# Substitutions in a nanobody against an Mth938-like domain-containing protein

The target is an Mth938-like domain-containing protein from Archaeoglobales.

Target sequence: MRVESYSFGRIKINGKVYTNDVVVSQDRVINSSWWRKEGHNVHLEDIHEILNAKPEVVVFGTGSSGLMKVSKAVIDELKQRGIEVIQQPTSQAVQTFNRLVEEGKKVVLAAHLTC

Starting nanobody, numbered sequentially along the chain: QVQLVESGGGLVQAGGSLRLSCAASGLTVSSYRMAWFRRAPGKEREFVAAIASVTGDTYYADSVKGRFTISRDHAKNTVSLQMNSLRPEDTAVYYCAAQRRSYAGPYYSPEDYDYWGQGTRVTVSA

Structure prediction before any mutation:
């Protein structure tokens, strides 16, 4: 998998454009419409697909302005399972995801596309 | 072929310091979760410290937190354990370990580490 471009509200992955928040692994788009009850807050109920993917690392794209917050409960749960956590503005998060995929890591990008 | 070789152990008085080193070959230390474990006489192997492969985040057993520091050096391909304020209960054989499996369990479980060194002995006298 490769993120080819990202701009506000738009991400292109392996030739396909997505306009909703996404969860993508090194192998596939897991969720093309990643919805959270609190749009700028990630809680434990929002990460079941990330946990099921059992990645080495999850990269949270926090939006173009970095407004999405990942709760401490989520960070603690991921770390307790041996999953590394990176949080970055989405423009940087997509670059990190691509680099980790090229390095052969099992990685999930959970990207907020807007603010 | 992966090989981990520990060094830097020895005899030190309580309150003193030692620096352990783990030289790796056959793997790149920045690509693996690296850890230190120890085995005291008559006890089971226990977790000491770990450093995450991607982020470099560090984790410590409660008994050593604030006294021990794990670090890695990519250029030398080594992992180190700086041990300060040593106590007699820190007396143990110290082992370097590496975990390759990306979906492995907790950083503190020895069962989830694939590669092990032979150990270096640390003795802390009262």

Every structure and binding outcome here is a computational prediction, and none comes from an experiment.

Trial 1. The D57G and Y59H substitutions are predicted to compromise affinity severely relative to the starting nanobody, our first template. Both sit in CDR2, where Asp57 forms a salt bridge with the target's Lys79 and Tyr59 grazes the same lysine. The variant cannot be placed reliably on the target. Glycine removes the carboxylate and may loosen the loop, a plausible cause, although the histidine could contribute too.

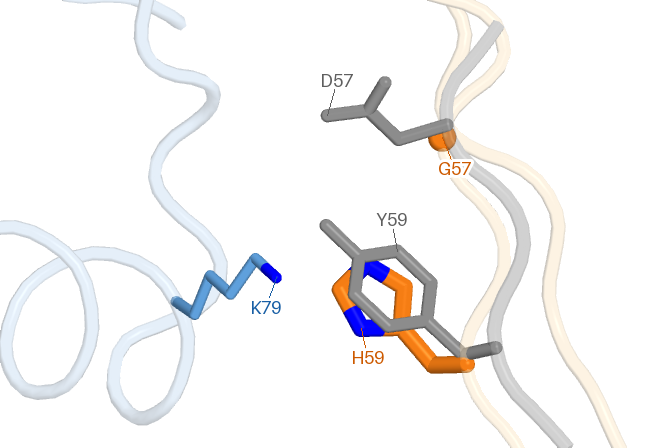
D57G and Y59H beside the target's Lys79, with old side chains in gray, new ones in orange and target residues in blue. Throughout, dashed lines are the polar contacts of just the one model drawn; some don't hold up in repeat predictions, and the text doesn't count them.

Trial 2. The Y32H, G56A variant gains predicted affinity and becomes the template. Position 32, in CDR1, makes no lasting contact as either tyrosine or histidine, and position 56, in CDR2, only brushes the target's Glu84 before and after. The contacts do not explain the gain, and we cannot tell which substitution is responsible.

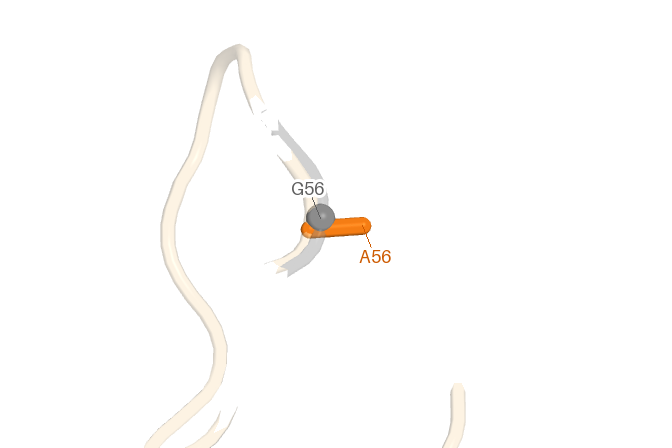
G56A, with no target residue near enough to be drawn.

Trial 3. What S102G produces is tighter predicted binding, and it joins the template. In CDR3, Ser102 rests against the target's Lys106, whereas Gly102 makes a hydrogen bond from its backbone to the target's Glu56. Glycine is small and reaches backbone angles that other residues find costly, which probably lets the main chain approach the glutamate.

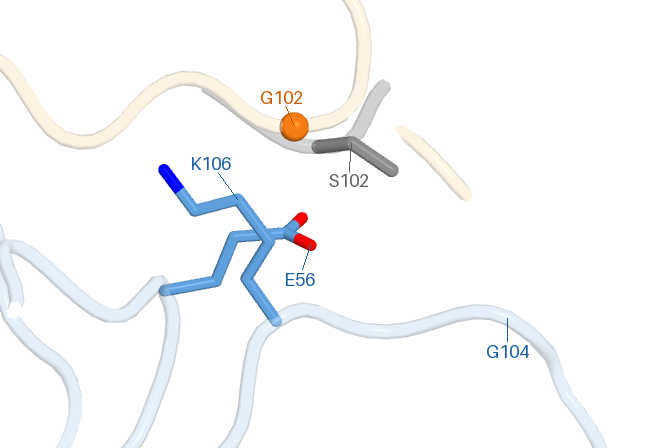
S102G with the target's Glu56, Gly104 and Lys106.

Trial 4. For R33Q, G102S, A104V and G105T together, the computed verdict is a greatly impaired binder. In the template, Arg33 of CDR1 lies against the target's Gly82 and hydrogen-bonds to its backbone. Ala104 and Gly105 of CDR3 skim the target around Arg81 and Gly82. The variant has no dependable docked structure, so the causes are inferred: serine reverses the gain at 102, glutamine may not reach as far as arginine, and the branched residues may crowd CDR3.

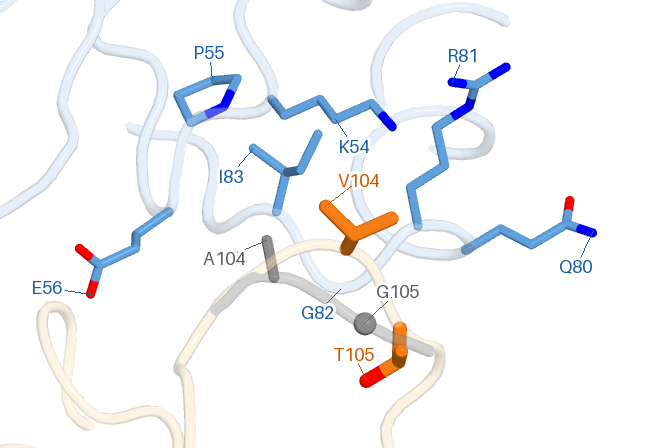
A104V and G105T with the target's Lys54, Pro55, Glu56 and Gln80 through Ile83.

Trial 5. The S53I and G102T substitutions sharply compromise modelled affinity. Ser53 in CDR2 hydrogen-bonds through its backbone to the target's Glu84 and through its hydroxyl to the target's Lys105, and isoleucine keeps only the backbone bond. Thr102 loses the bond to the target's Glu56 and finds no stable replacement, while the binder's Ser31 loses its backbone bond to Lys105. Branching close to the main chain may be awkward at either site.

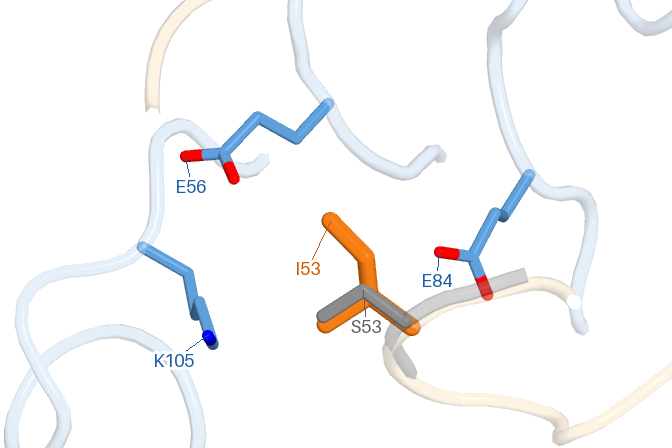
S53I with the target's Glu56, Glu84 and Lys105.

Trial 6. The S53T, Y107F variant loses a great deal of predicted affinity. Thr53 keeps the backbone bond to the target's Glu84, but its hydroxyl bonds to that glutamate where serine's bonds to the target's Lys105. In CDR3, Tyr107 just reaches the target's Lys79, whereas Phe107 settles against its Gly82. These look like fair exchanges, and they do not readily account for so large a loss.

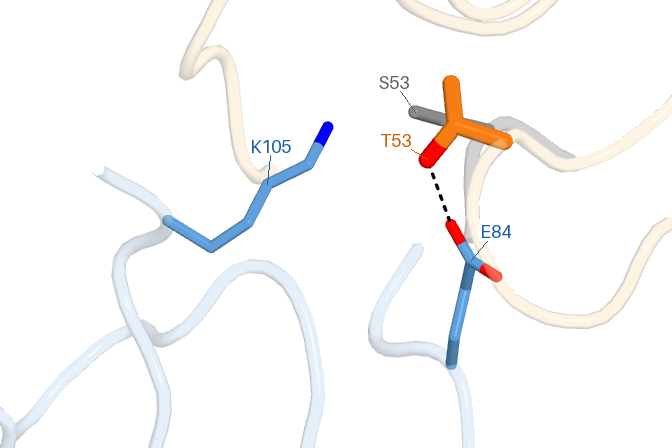
S53T with the target's Glu84 and Lys105.

Trial 7. What S31N and G102F produce is much weaker predicted binding. Asn31 in CDR1 gives up the backbone hydrogen bond to the target's Lys105. Phe102 gives up the one to the target's Glu56, and makes only glancing contact with that residue and the nearby Gly104 and Lys106. A new main-chain bond between the binder's Gly105 and the target's Arg81 apparently cannot compensate.

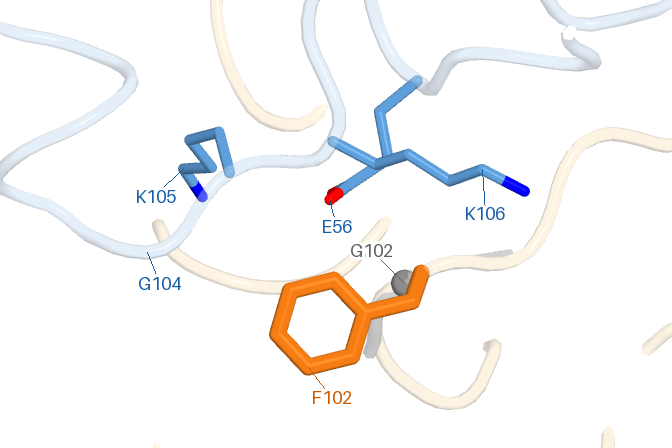
G102F with the target's Glu56, Gly104, Lys105 and Lys106.

Trial 8. For S53A with G102F, the predicted verdict is an impaired binder. Ala53 retains the backbone bond to the target's Glu84 but has no hydroxyl to offer its Lys105. Phe102 again exchanges the bond to the target's Glu56 for marginal contacts. The drop is smaller than in trial 7, suggesting that S53A is an easier companion for this phenylalanine than S31N.

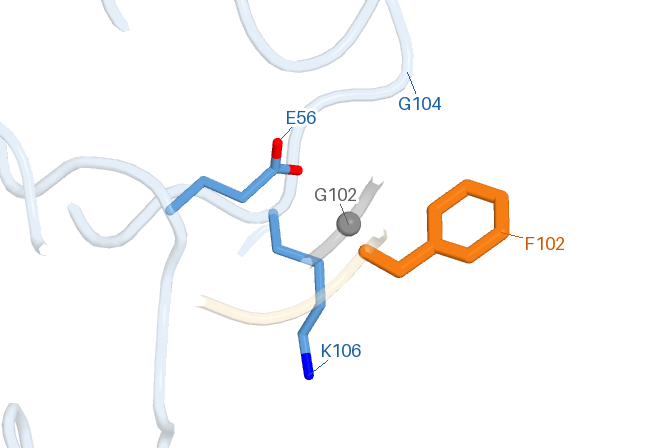
G102F with the target's Glu56, Gly104 and Lys106.

Trial 9. The S53K, D57E, Y59R and Y103R substitutions are expected to compromise affinity heavily. Lys53 forms a salt bridge with the target's Glu56, Glu57 preserves the bridge to its Lys79, and the binder's Gly105 gains a main-chain bond to the target's Arg81. Position 103 stays at the fringe of Glu56. However, Arg59 presses a positive charge against Lys79, and the binder's Ser31 loses its bond to the target's Lys105. Repulsion and extra bulk at 53 may outweigh the new pairings.

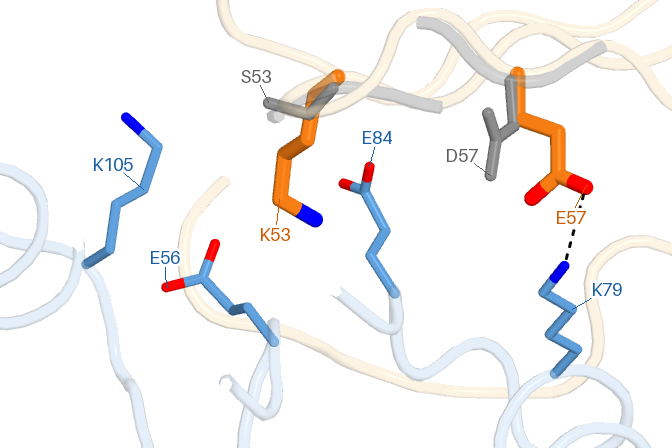
S53K and D57E with the target's Glu56, Lys79, Glu84 and Lys105.

Trial 10. The R33Y, A104D, P106L, Y107F variant suffers a large loss of computed affinity. No trustworthy bound arrangement emerges, leaving only the old contacts to guide us. Tyrosine replaces the arginine that bonds to the backbone of the target's Gly82. The other substitutions alter a CDR3 stretch lying lightly along the target from Lys79 to Ile83, adding a charge and removing proline's restraint. Any of these could matter.

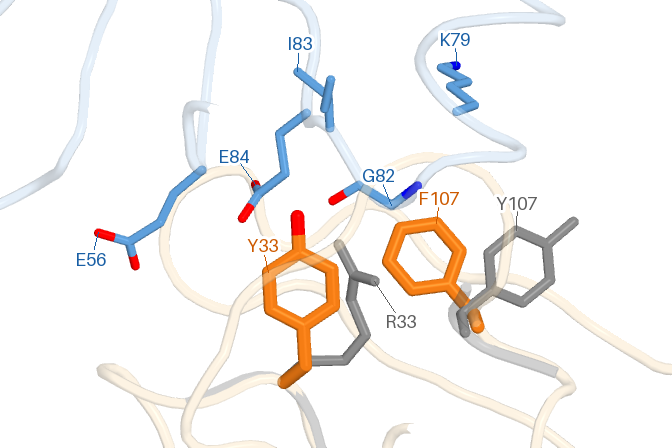
R33Y and Y107F laid onto the template's pose, with the target's Glu56, Lys79, Gly82, Ile83 and Glu84.

Trial 11. What R33S and G102Y produce is far weaker modelled binding. In the template, Arg33 bonds to the backbone of the target's Gly82, and Gly102 to the target's Glu56. The variant's position on the target is uncertain. Serine is probably too short to stand in for arginine, and tyrosine lacks glycine's backbone freedom, so both attachments may suffer.

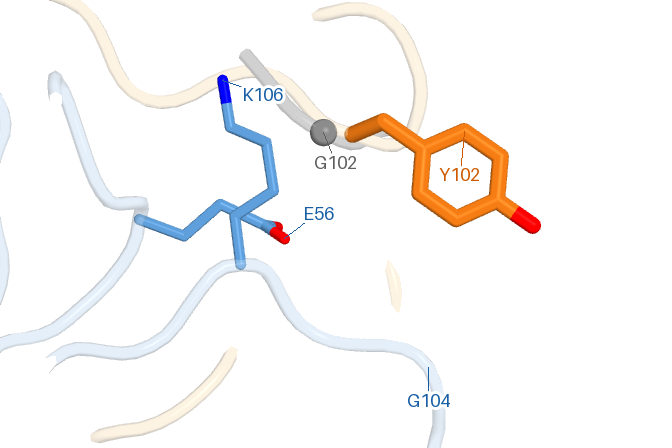
G102Y laid onto the template's pose, with the target's Glu56, Gly104 and Lys106.

Trial 12. For A52Y with D57Y, the prediction is a much poorer binder. Ala52 in CDR2 sits against the target's Glu84, and tyrosine extends that contact to Gly82. Tyr57 leans on the target's Lys79 but cannot form the salt bridge. The binder's Val54 picks up the target's Val57, while its Arg33 and Ser53 lose their bonds to Gly82 and Glu84 respectively. The extra packing seems a poor return for the polar contacts lost.

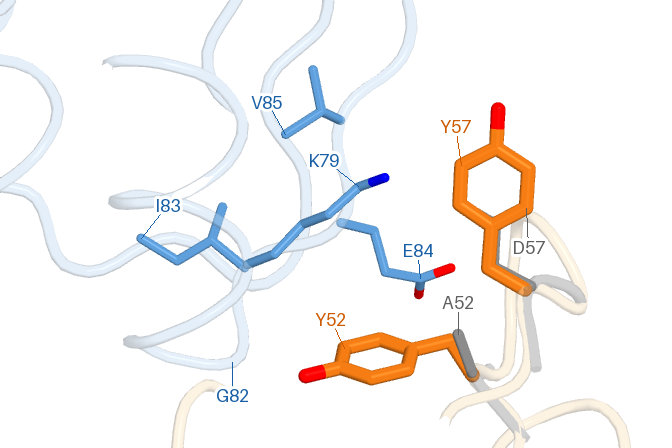
A52Y and D57Y with the target's Lys79 and Gly82 through Val85.

Trial 13. The S53A, Q99G, S109V and D112N substitutions boost predicted affinity, and all enter the template. Ala53 keeps the backbone bond to the target's Glu84 and drops the side-chain bond to its Lys105, which therefore looks dispensable. CDR3 positions 99, 109 and 112 make no persistent target contact before or after. Yet the binder's Tyr103 now lies against the target's Lys54 and Pro55 and hydrogen-bonds to the backbone of its Arg81. The substitutions may reseat CDR3 indirectly, though none can be credited alone.

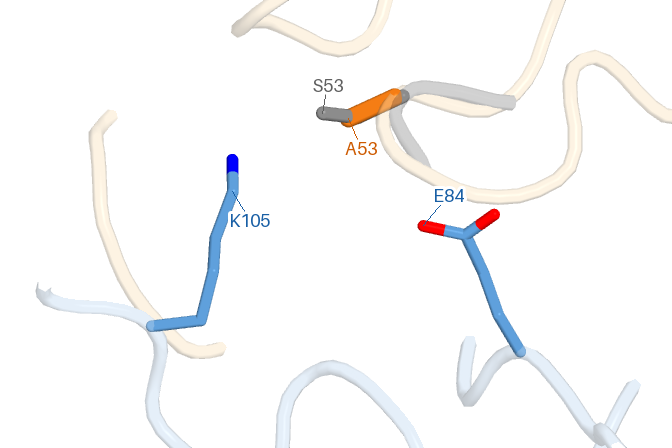
S53A with the target's Glu84 and Lys105.

Trial 14. The Y59R variant loses predicted affinity by a wide margin. Tyrosine only grazes the target's Lys79, but arginine puts a like charge close to it. The binder's Arg33 and Tyr107 also lose their hold on the target's Gly82. Here the damage belongs to a single substitution, and repulsion that unsettles neighbouring contacts is the likely reason, consistent with trial 9.

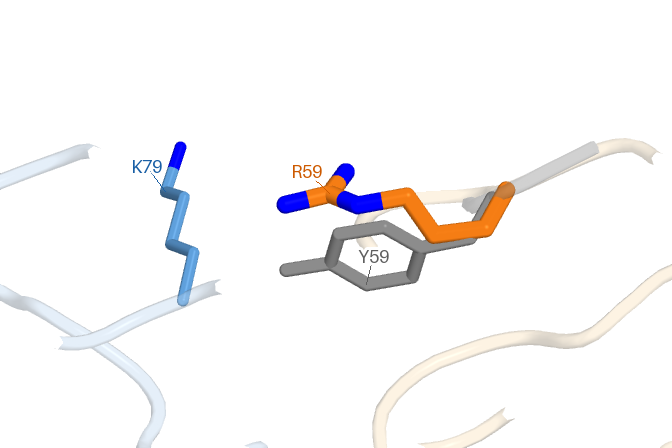
Y59R with the target's Lys79.

Trial 15. What G102Y produces is much weaker computed binding. Tyr102 rests on the target's Lys106, as the original serine does, and the backbone bond to the target's Glu56 disappears. Next door, Tyr103 loses its packing against the target's Pro55 and Ile83 and its bond to Arg81. Serine, threonine, phenylalanine and tyrosine all miss the Glu56 bond, suggesting that this loop conformation depends on glycine.

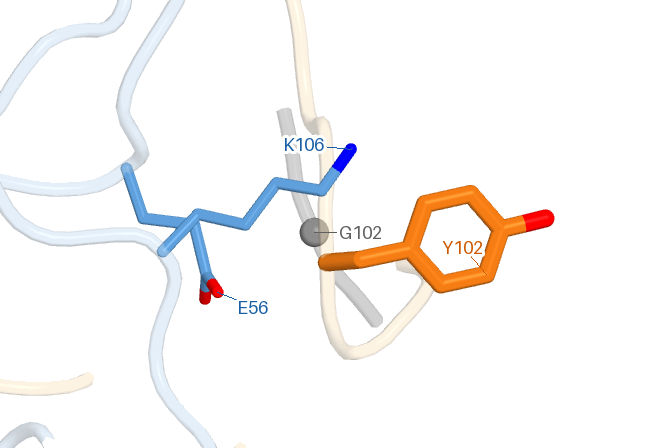
G102Y with the target's Glu56 and Lys106.

Trial 16. For V54N with P106Q, the modelled verdict is a severely impaired binder. Val54 in CDR2 makes a backbone bond to the target's Glu84 and nestles among Glu84, Leu100 and Lys105, while Pro106 in CDR3 lies against the target's Arg81. The variant yields no convincing complex. Both substitutions put polar amides where nonpolar side chains pack, so either could be responsible.

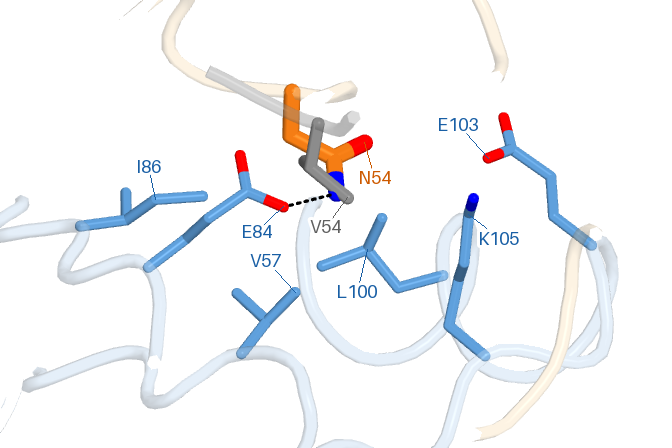
V54N with the target's Val57, Glu84, Ile86, Leu100, Glu103 and Lys105.

Trial 17. The V54A, D57M, G102S and Y103T substitutions greatly compromise expected affinity. The binding mode is again unresolved, but each changes a residue engaged in the template. Alanine offers less to the target's Leu100, methionine cannot form a salt bridge with its Lys79, and serine probably forfeits the bond to its Glu56. Threonine is unlikely to span the target's Pro55 and Arg81 as Tyr103 does. Their separate costs are unknown.

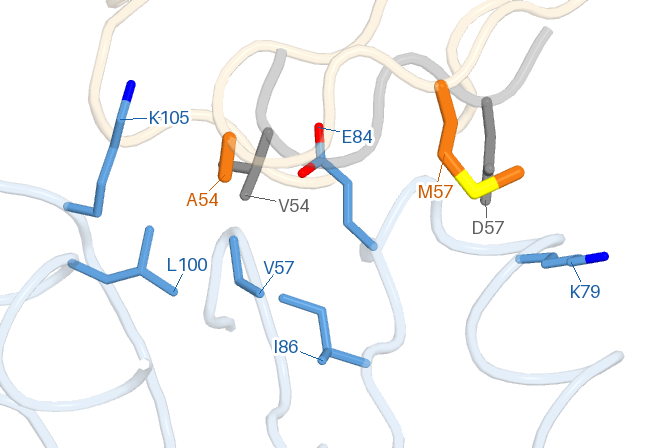
V54A and D57M with the target's Val57, Lys79, Glu84, Ile86, Leu100 and Lys105.

The best design is the template from trial 13, carrying Y32H, S53A, G56A, Q99G, S102G, S109V and D112N. It is predicted to bind far better than the starting nanobody, and its interface is modelled with confidence.

Final sequence: QVQLVESGGGLVQAGGSLRLSCAASGLTVSSHRMAWFRRAPGKEREFVAAIAAVTADTYYADSVKGRFTISRDHAKNTVSLQMNSLRPEDTAVYYCAAGRRGYAGPYYVPENYDYWGQGTRVTVSA

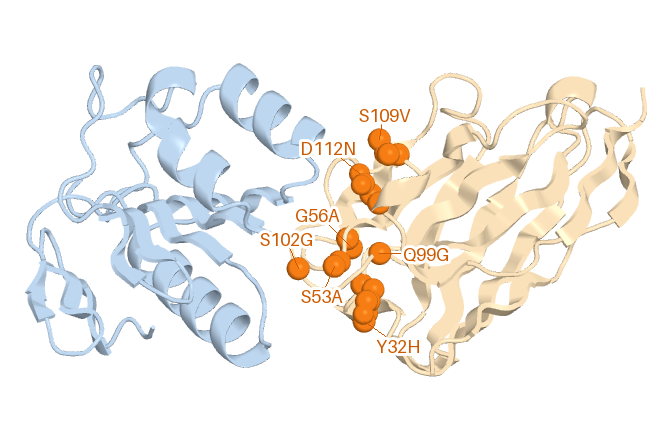
The whole final complex, with the target in pale blue, the binder in pale orange and side chains that differ from the start as orange spheres.

The predictions favor a binder that fits closely along the target's Glu84 strand and the adjoining loops, with much of the hydrogen bonding involving main chain. In CDR2, positions 53 to 55 bond through their backbones to Glu84. Small residues suit 52 and 53, nonpolar Val54 meets the target's Leu100, and Thr55 adds a side-chain bond to Glu84 while touching the target's Ile86. An acidic residue at 57 pairs with the target's Lys79. In CDR1, Ser31 bonds to the target's Lys105, and the long Arg33 reaches the backbone of its Gly82.

In CDR3, the predictions favor glycine at 102 for the bond to the target's Glu56. Tyrosine at 103 supplies both a ring for packing and a hydrogen bond to the target's Arg81, while Pro106 and Tyr107 cover Arg81 and Gly82.

The clearest things to avoid, each supported by single substitutions, are a side chain at 102 and a positive charge at 59. Combined substitutions also argue, less directly, against bulk at 52 or 53 and against replacing Arg33, Val54, Asp57, Tyr103 or Pro106. The favored designs keep those residues, and their changes lie mostly at positions that make little or no direct contact with the target.